# Reading mutations at a nanobody interface with a carrier domain-containing protein

The target is a carrier domain-containing protein from Actinomycetes.

Target sequence: MTELPSTELPSTTATGTDLDGDPVEVVEAVWARALDMETIDPDDGFFDLGATSTMIVDVVRVLRGRWPDLRIVDVFAHATVRQLAAFLGDG

Starting nanobody, numbered sequentially rather than by an antibody scheme: ELQLVESGGGLVQAGGSLTVSCAASGFTFSKSDMGWSRQAPGKERELVAGIDSGGSAVYADTVKGRFTISRDNAKNTLYLQMNSLKPEDTAMYYCARLINGRGSKYLGFYWGQGTQVTVSG

Predicted starting complex, target first:
């Protein structure tokens, strides 16, 4: 069974998430919303917090509003708020 | 036409090992990011392992150290070696092509019908 990619794109912060802030704060806010949490410890692993395949796609879609080259595997490889923010800030 | 065909699933005792395979066609396998997802009954599908086109592998913490993802680009085949299996690993295992193209309309997963892995205690 093949799932087709979503055709709907956020043109701005559709959920009220501000992408213009410090990368740590931006990544935390995007992931916290995806996980339905108020905050996330920057050193807690997303997958230990229950991240699913659908959440990963949604987070990448949102973050591409500021970092358009972000890949799904990059989020997998940098699986905390701190790690992902550091990866994105190195650009 | 894009096809992902999983095989190698079965019943295995806790602590045992199993390798599942995925035959891929209809796209340039060697340039694609790939992965394995699993779905247990009543749960959402979760990505458990990924491998980029250059062979760099990543894993969910729940399987790290026990599972190994690999690819054979000459055979267009993706593998998942599962060791030290636990009853919690029981799920339908899906081969996934990870779509990372520009624009969110190219972002997502394609996967096949899956292969069942059942771990009995």

Every structure and binding change here is a computed prediction, with nothing measured at the bench.

## D52F

Binder D52, in CDR2, only grazes target R71 and V73. Should the binder carry D52F, its affinity is predicted to fall. The variant cannot be placed reliably on the target, perhaps because an aromatic ring is too bulky here. The starting design remains the running best.

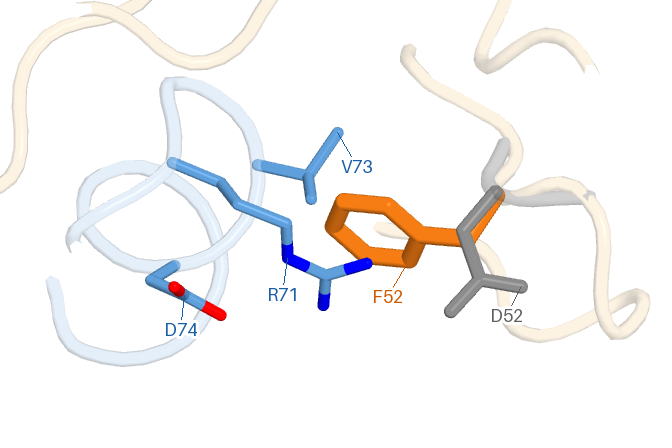
D52F is laid onto the earlier pose, with the old side chain gray, the new one orange, and target R71, V73 and D74 blue. The close-ups each come from a single predicted structure, whose polar contacts are dashed; the description keeps to bonds found in a majority of the models.

## G103D

Binder G103, in CDR3, brushes target R64. With G103D, the prediction is a better binder, which becomes the running best. The aspartate finds no lasting partner, so contacts do not explain the gain, though negative charge may suit this arginine-rich part of the target.

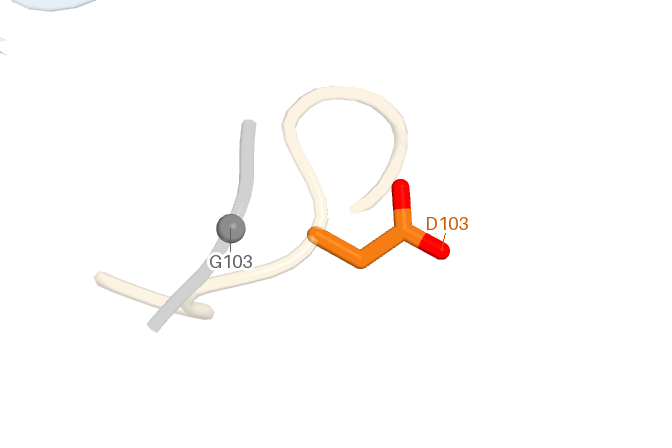
G103D is shown with no target residue close enough to draw.

## D52S, S104G and K105E

In the running best, binder D52 now forms a salt bridge with target R71. In CDR3, S104 rests against target R61, while K105 has no regular partner. The model's output for D52S, S104G and K105E is improved binding, and all three carry forward.

S52 only skims R71, and neither G104 nor E105 holds a contact. Loop flexibility or reduced positive charge might outweigh the lost interactions, but no single mutation can take the credit.

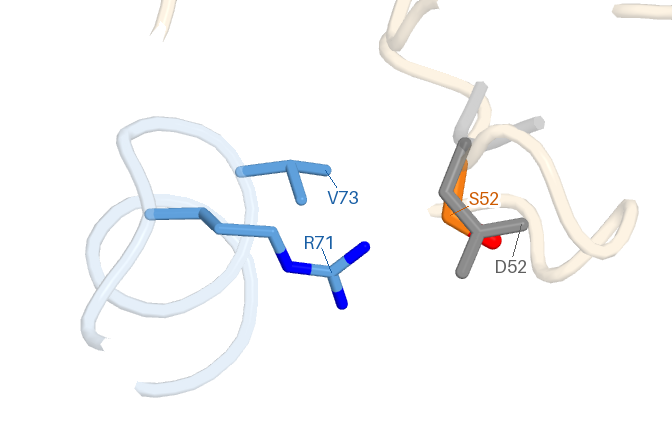
D52S is shown with target R71 and V73.

## G50L, S52D and R102Y

Binder G50 and S52 in CDR2 and R102 in CDR3 make only glancing contact with target F76, R71 and R64, respectively. If G50L, S52D and R102Y are made, the binder is expected to bind far better. This variant becomes the running best.

L50 nestles against the target's helical V73 and F76, and D52 regains its salt bridge to R71. Y102 lies against target R64, hydrogen-bonding to it and to the loop backbone at P68. Elsewhere, binder L47 reaches target S53, while binder D33 loses its bridge to R71, L98 its packing against V73, and G101 its backbone hydrogen bond to R64. Covering a hydrophobic patch and anchoring CDR3 plausibly repay those losses, though the contributions are not separated.

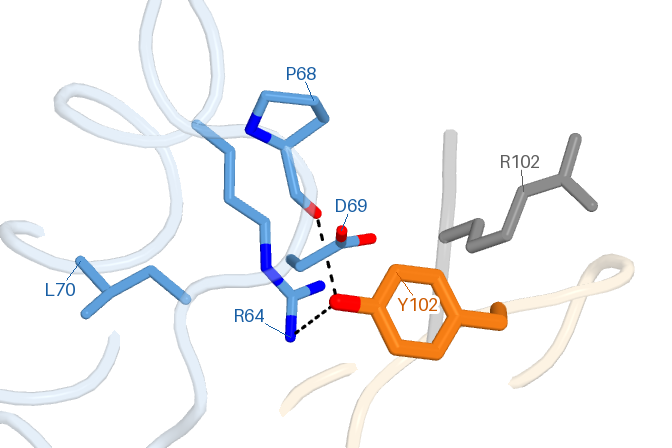
R102Y is shown with target R64, P68, D69 and L70.

## N100I, Y102K and G108D

In CDR3, binder N100 leans on target R71 and makes a backbone hydrogen bond to R64. Y102 holds target R64 and P68, and G108 grazes V57 and I72. If N100I, Y102K and G108D are applied, predicted binding drops sharply, so the running best stands.

No dependable arrangement emerges. A charge beside hydrophobic V57 and I72 could be costly, as could losing either hydrogen-bonding residue.

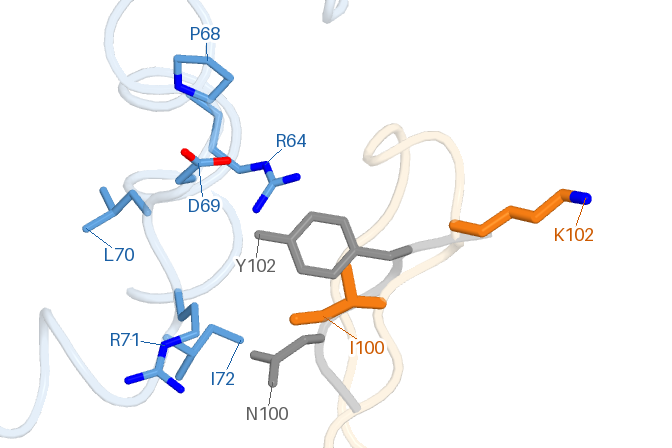
Y102K and N100I are shown with target R64 and P68 through I72.

## L50G, Y102P and E105K

Binder L50 covers target V73 and F76, Y102 engages R64 and P68, and E105 has no stable contact. If L50G, Y102P and E105K are introduced, modelled binding weakens greatly, and none is kept.

G50 scarcely reaches F76, P102 and K105 lack steady partners, and binder L47 leaves target S53. New contacts from binder D33, E44 and A60 to target R71, T52 and F76, respectively, do not compensate. Losing both the leucine and tyrosine contacts is a likely cause.

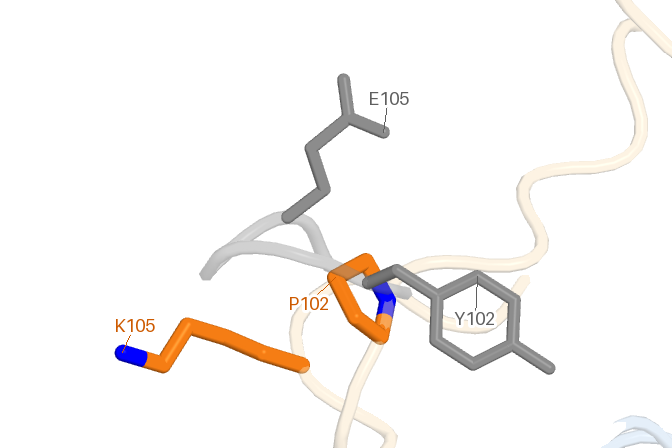
Y102P and E105K are shown with the old binder laid onto the new pose and no target residue close enough to draw.

## D33M, N100D and L107W

Binder D33, in CDR1, touches target V73, and N100 meets R64 and R71. In CDR3, L107 sits among the target's helical V57, V60, R61 and I72. Should the binder carry D33M, N100D and L107W, its computed affinity falls steeply, leaving the running best unchanged.

The placement is too uncertain to read contacts from. Tryptophan may overfill the leucine's site, but the other mutations could also be responsible.

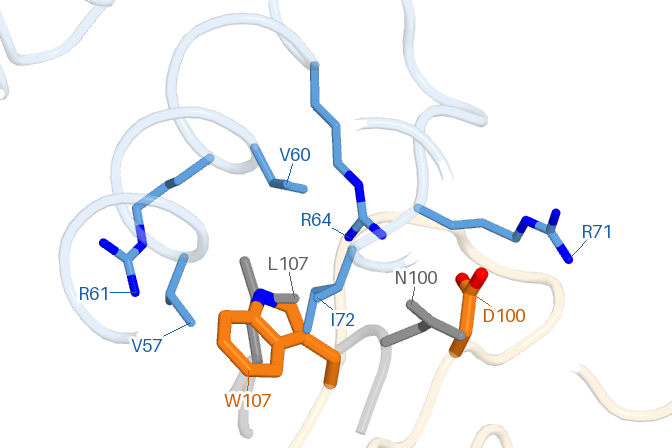
L107W and N100D are laid onto the earlier pose beside target V57, V60, R61, R64, R71 and I72.

## D33I, N100W and F109N

Binder D33 contacts target V73, N100 contacts R64 and R71, and F109 in CDR3 presses against S53, V57 and I72. For D33I, N100W and F109N, the prediction is a far worse binder, which is set aside.

The model settles on no reliable complex. Replacing phenylalanine with a small polar residue probably sacrifices hydrophobic packing, and tryptophan may crowd position 100.

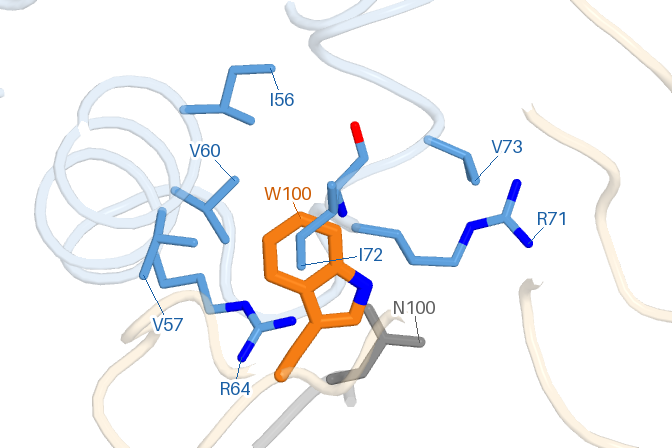
N100W is laid onto the earlier pose among target residues including V60, R64, R71 and I72.

## V58F, Y102W and G108I

Binder V58, in CDR2, rests on target F76 and A77. Y102 bonds to target R64 and P68, while G108 lies at the edge of V57 and I72. The model's output for V58F, Y102W and G108I is severely impaired binding, so the running best stays.

All three side chains grow, making crowding plausible, but there is no trustworthy bound structure to locate a clash.

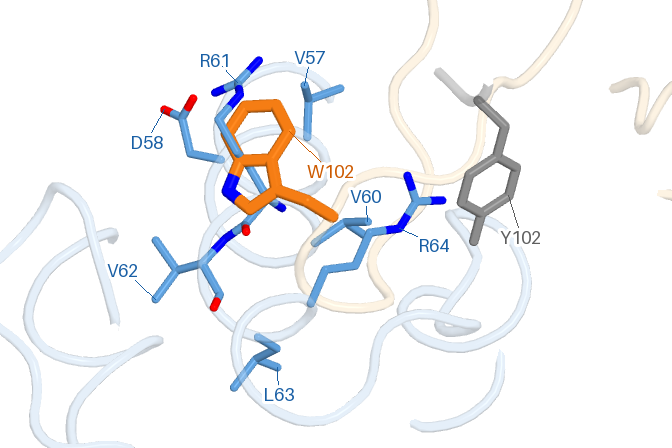
Y102W is laid onto the earlier pose beside target residues including V57, V60, R61 and R64.

## N100R

Binder N100 sits against target R71, with its backbone bonded to R64. If N100R alone is made, the binder is predicted to bind far worse, and the mutation is dropped.

The variant has no convincing placement. A long, positive side chain probably fits poorly between two target arginines. The isoleucine, aspartate and tryptophan variants also fit a preference for a compact, neutral, polar residue, though each carries other mutations.

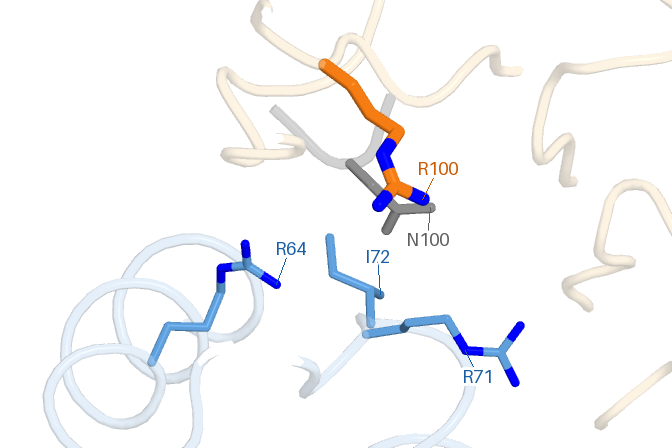
N100R is shown with target R64, R71 and I72.

## Y102Q, L107Y and G108Y

Binder Y102 spans target R64 and P68, L107 fits against V57, V60, R61 and I72, and G108 skims V57 and I72. If Y102Q, L107Y and G108Y are applied, computed binding goes down sharply, and the running best holds.

New contacts cannot be assigned with confidence. Two adjacent tyrosines may be too large for this helical surface, and glutamine gives up the ring at 102.

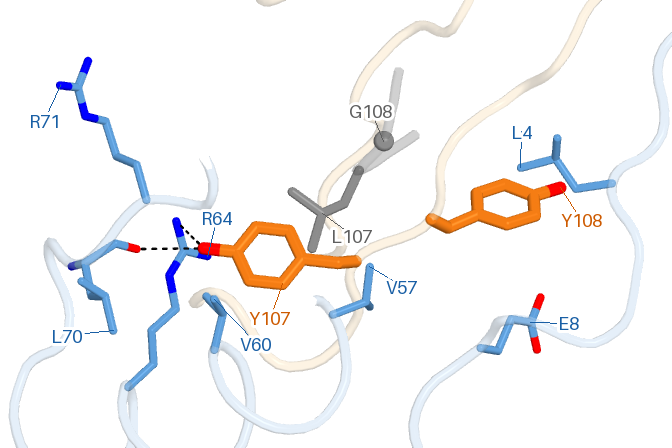
L107Y and G108Y are shown with target residues including V57, V60, R64, L70 and R71.

## L50I

Binder L50 lies against target V73 and F76. If L50I is introduced, binding is predicted to weaken, so leucine stays.

I50 touches the same two residues, yet binder D33 loses target V73, and Y102 loses both hydrogen bonds. Isoleucine branches closer to the backbone, which may shift how the binder sits. Even a conservative swap can have effects across an interface.

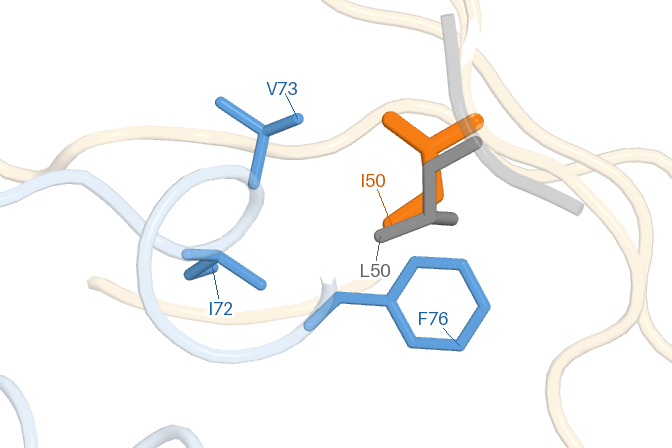
L50I is shown with target I72, V73 and F76.

## D33L, V58L and F109N

Binder D33 meets target V73, V58 meets F76 and A77, and F109 covers S53, V57 and I72. Should the binder carry D33L, V58L and F109N, its expected affinity falls a long way, and none carries forward.

The bound arrangement is unresolved. Both variants containing F109N fare badly, suggesting the ring matters, but both also replace D33.

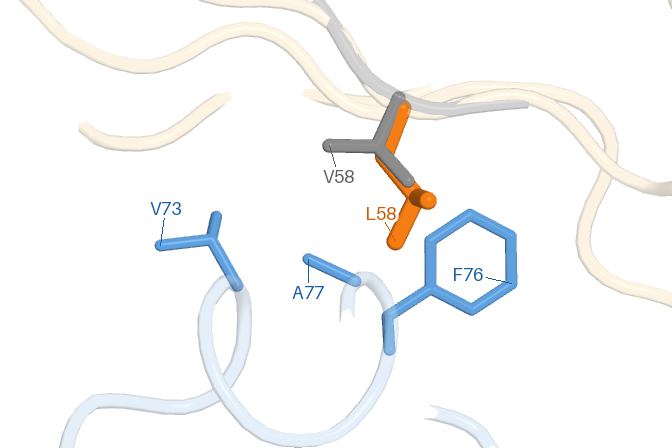
V58L is laid onto the earlier pose beside target V73, F76 and A77.

## D52E

Binder D52 pairs with the positive charge of target R71. With D52E, the prediction is a worse binder, so aspartate stays.

E52 keeps the salt bridge and adds packing against target V73, but binder Y102 loses its hydrogen bonds to R64 and P68. The longer side chain may push the binder out of alignment. Together with the phenylalanine and serine variants, this suggests position 52 favors a short residue.

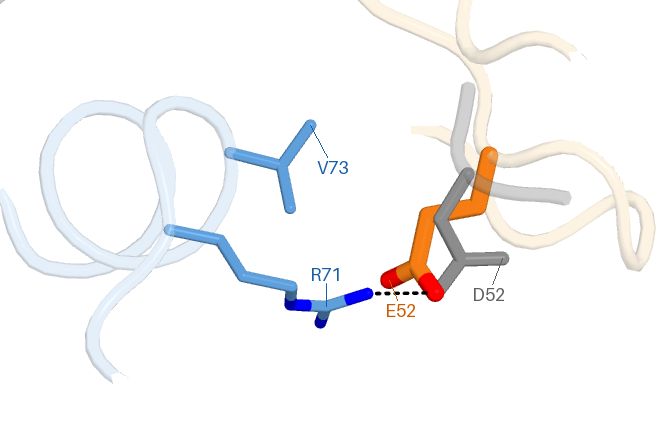
D52E is shown with target R71 and V73.

## V58T, G101R and Y102N

Binder V58 contacts target F76 and A77. In CDR3, G101 brushes target R64 while Y102 holds R64 and P68. The model's output for V58T, G101R and Y102N is impaired binding, and the running best is retained.

T58 preserves valine's contacts, but R101 only grazes R64, and N102 makes faint contact with R64, P68 and D69. Binder D33 regains its bridge to target R71, while framework W111 leaves target S53. Losing the tyrosine's interactions and adding charge near R64 may both contribute.

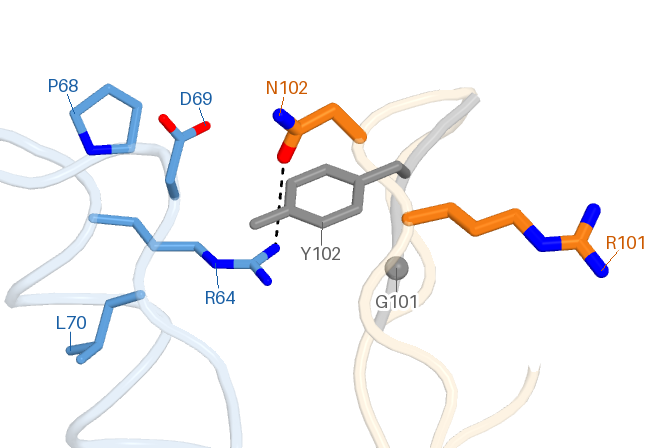
Y102N and G101R are shown with target R64, P68, D69 and L70.

## G101K

Binder G101 lies just within reach of target R64. If G101K is made, the binder is modelled to bind far worse, so glycine stays.

K101 makes no firmer contact, and neighboring Y102 loses both hydrogen bonds. Glycine may permit a backbone shape that aims the tyrosine, or R64 may repel the lysine. Either reading also fits the variant containing G101R.

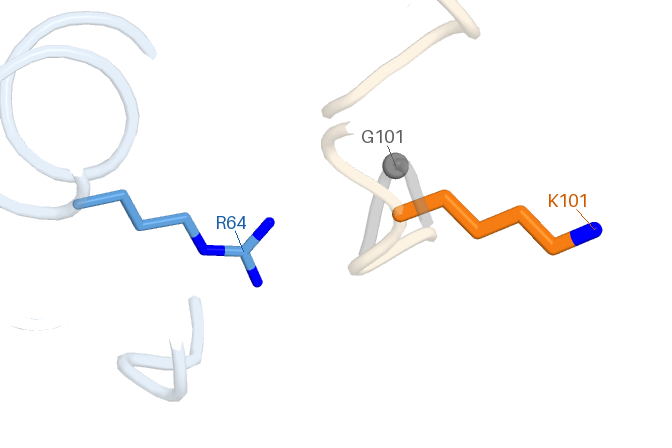
G101K is shown with target R64.

## D52S, V58P and Y102R

Binder D52 bridges to target R71, V58 rests on F76 and A77, and Y102 engages R64 and P68. If D52S, V58P and Y102R are applied, predicted binding stays roughly flat, and the running best is not replaced.

S52 gives up the salt bridge, but P58 adds target V73 to valine's contacts, and R102 forms a salt bridge with target D69. Binder D33 trades V73 for a bridge to R71, L98 picks up V73, and the backbone hydrogen bond to R64 passes from N100 to G101. The gains and losses seem to balance.

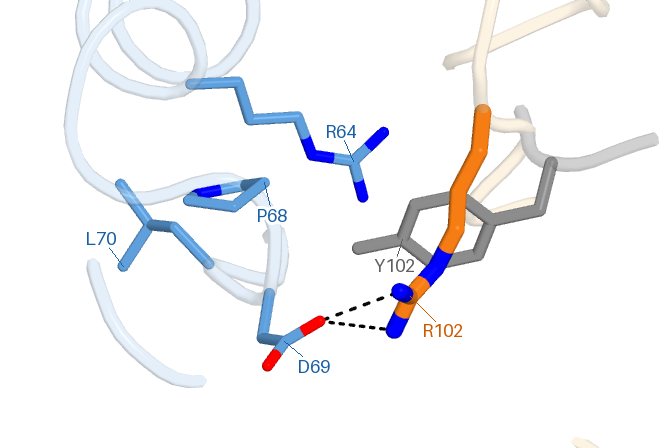
Y102R is shown with target R64, P68, D69 and L70.

## The best design and what this target wants

The best design overall carries G50L, R102Y, G103D, S104G and K105E. Its interface is modelled with confidence, and it is predicted to bind far better than the start.

Its sequence: ELQLVESGGGLVQAGGSLTVSCAASGFTFSKSDMGWSRQAPGKERELVALIDSGGSAVYADTVKGRFTISRDNAKNTLYLQMNSLKPEDTAMYYCARLINGYDGEYLGFYWGQGTQVTVSG

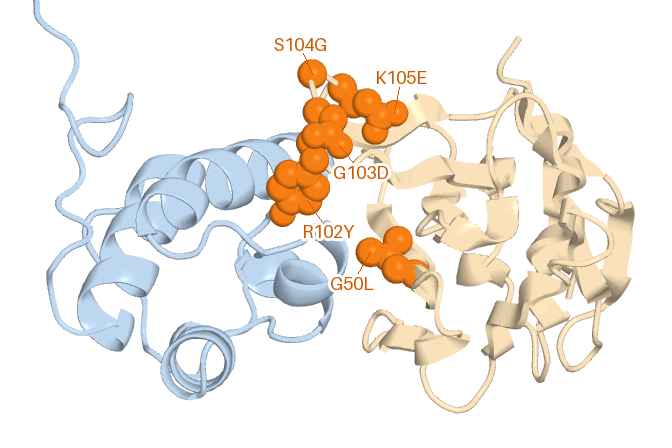
The whole complex shows the target in pale blue and the binder in pale orange, with side chains that differ from the start as orange spheres.

The predictions favor closely fitted hydrophobic side chains over the target's helices. Binder L47, L50 and V58 surround target F76, with leucine preferred to isoleucine at 50. Binder L98, L107 and F109 gather around target I72, the latter two also covering V57, while W111 meets S53.

At the polar edge, they favor a short residue at binder position 52, with aspartate bridging to target R71, along with asparagine at 100, glycine at 101 and a tyrosine at 102 that bonds to R64 and P68. Arginine at 102, paired with target D69, does about as well alongside S52 and P58. Aspartate at 103 helps without a steady contact, while G104 and E105 are supported only as part of a group.

The clearest things to avoid are larger residues at 52 and long, positive side chains at 100 or 101. Added bulk at 107 and 108, hydrophobic replacements for D33 and loss of the F109 ring also look unfavorable, though that evidence comes only from combined mutations.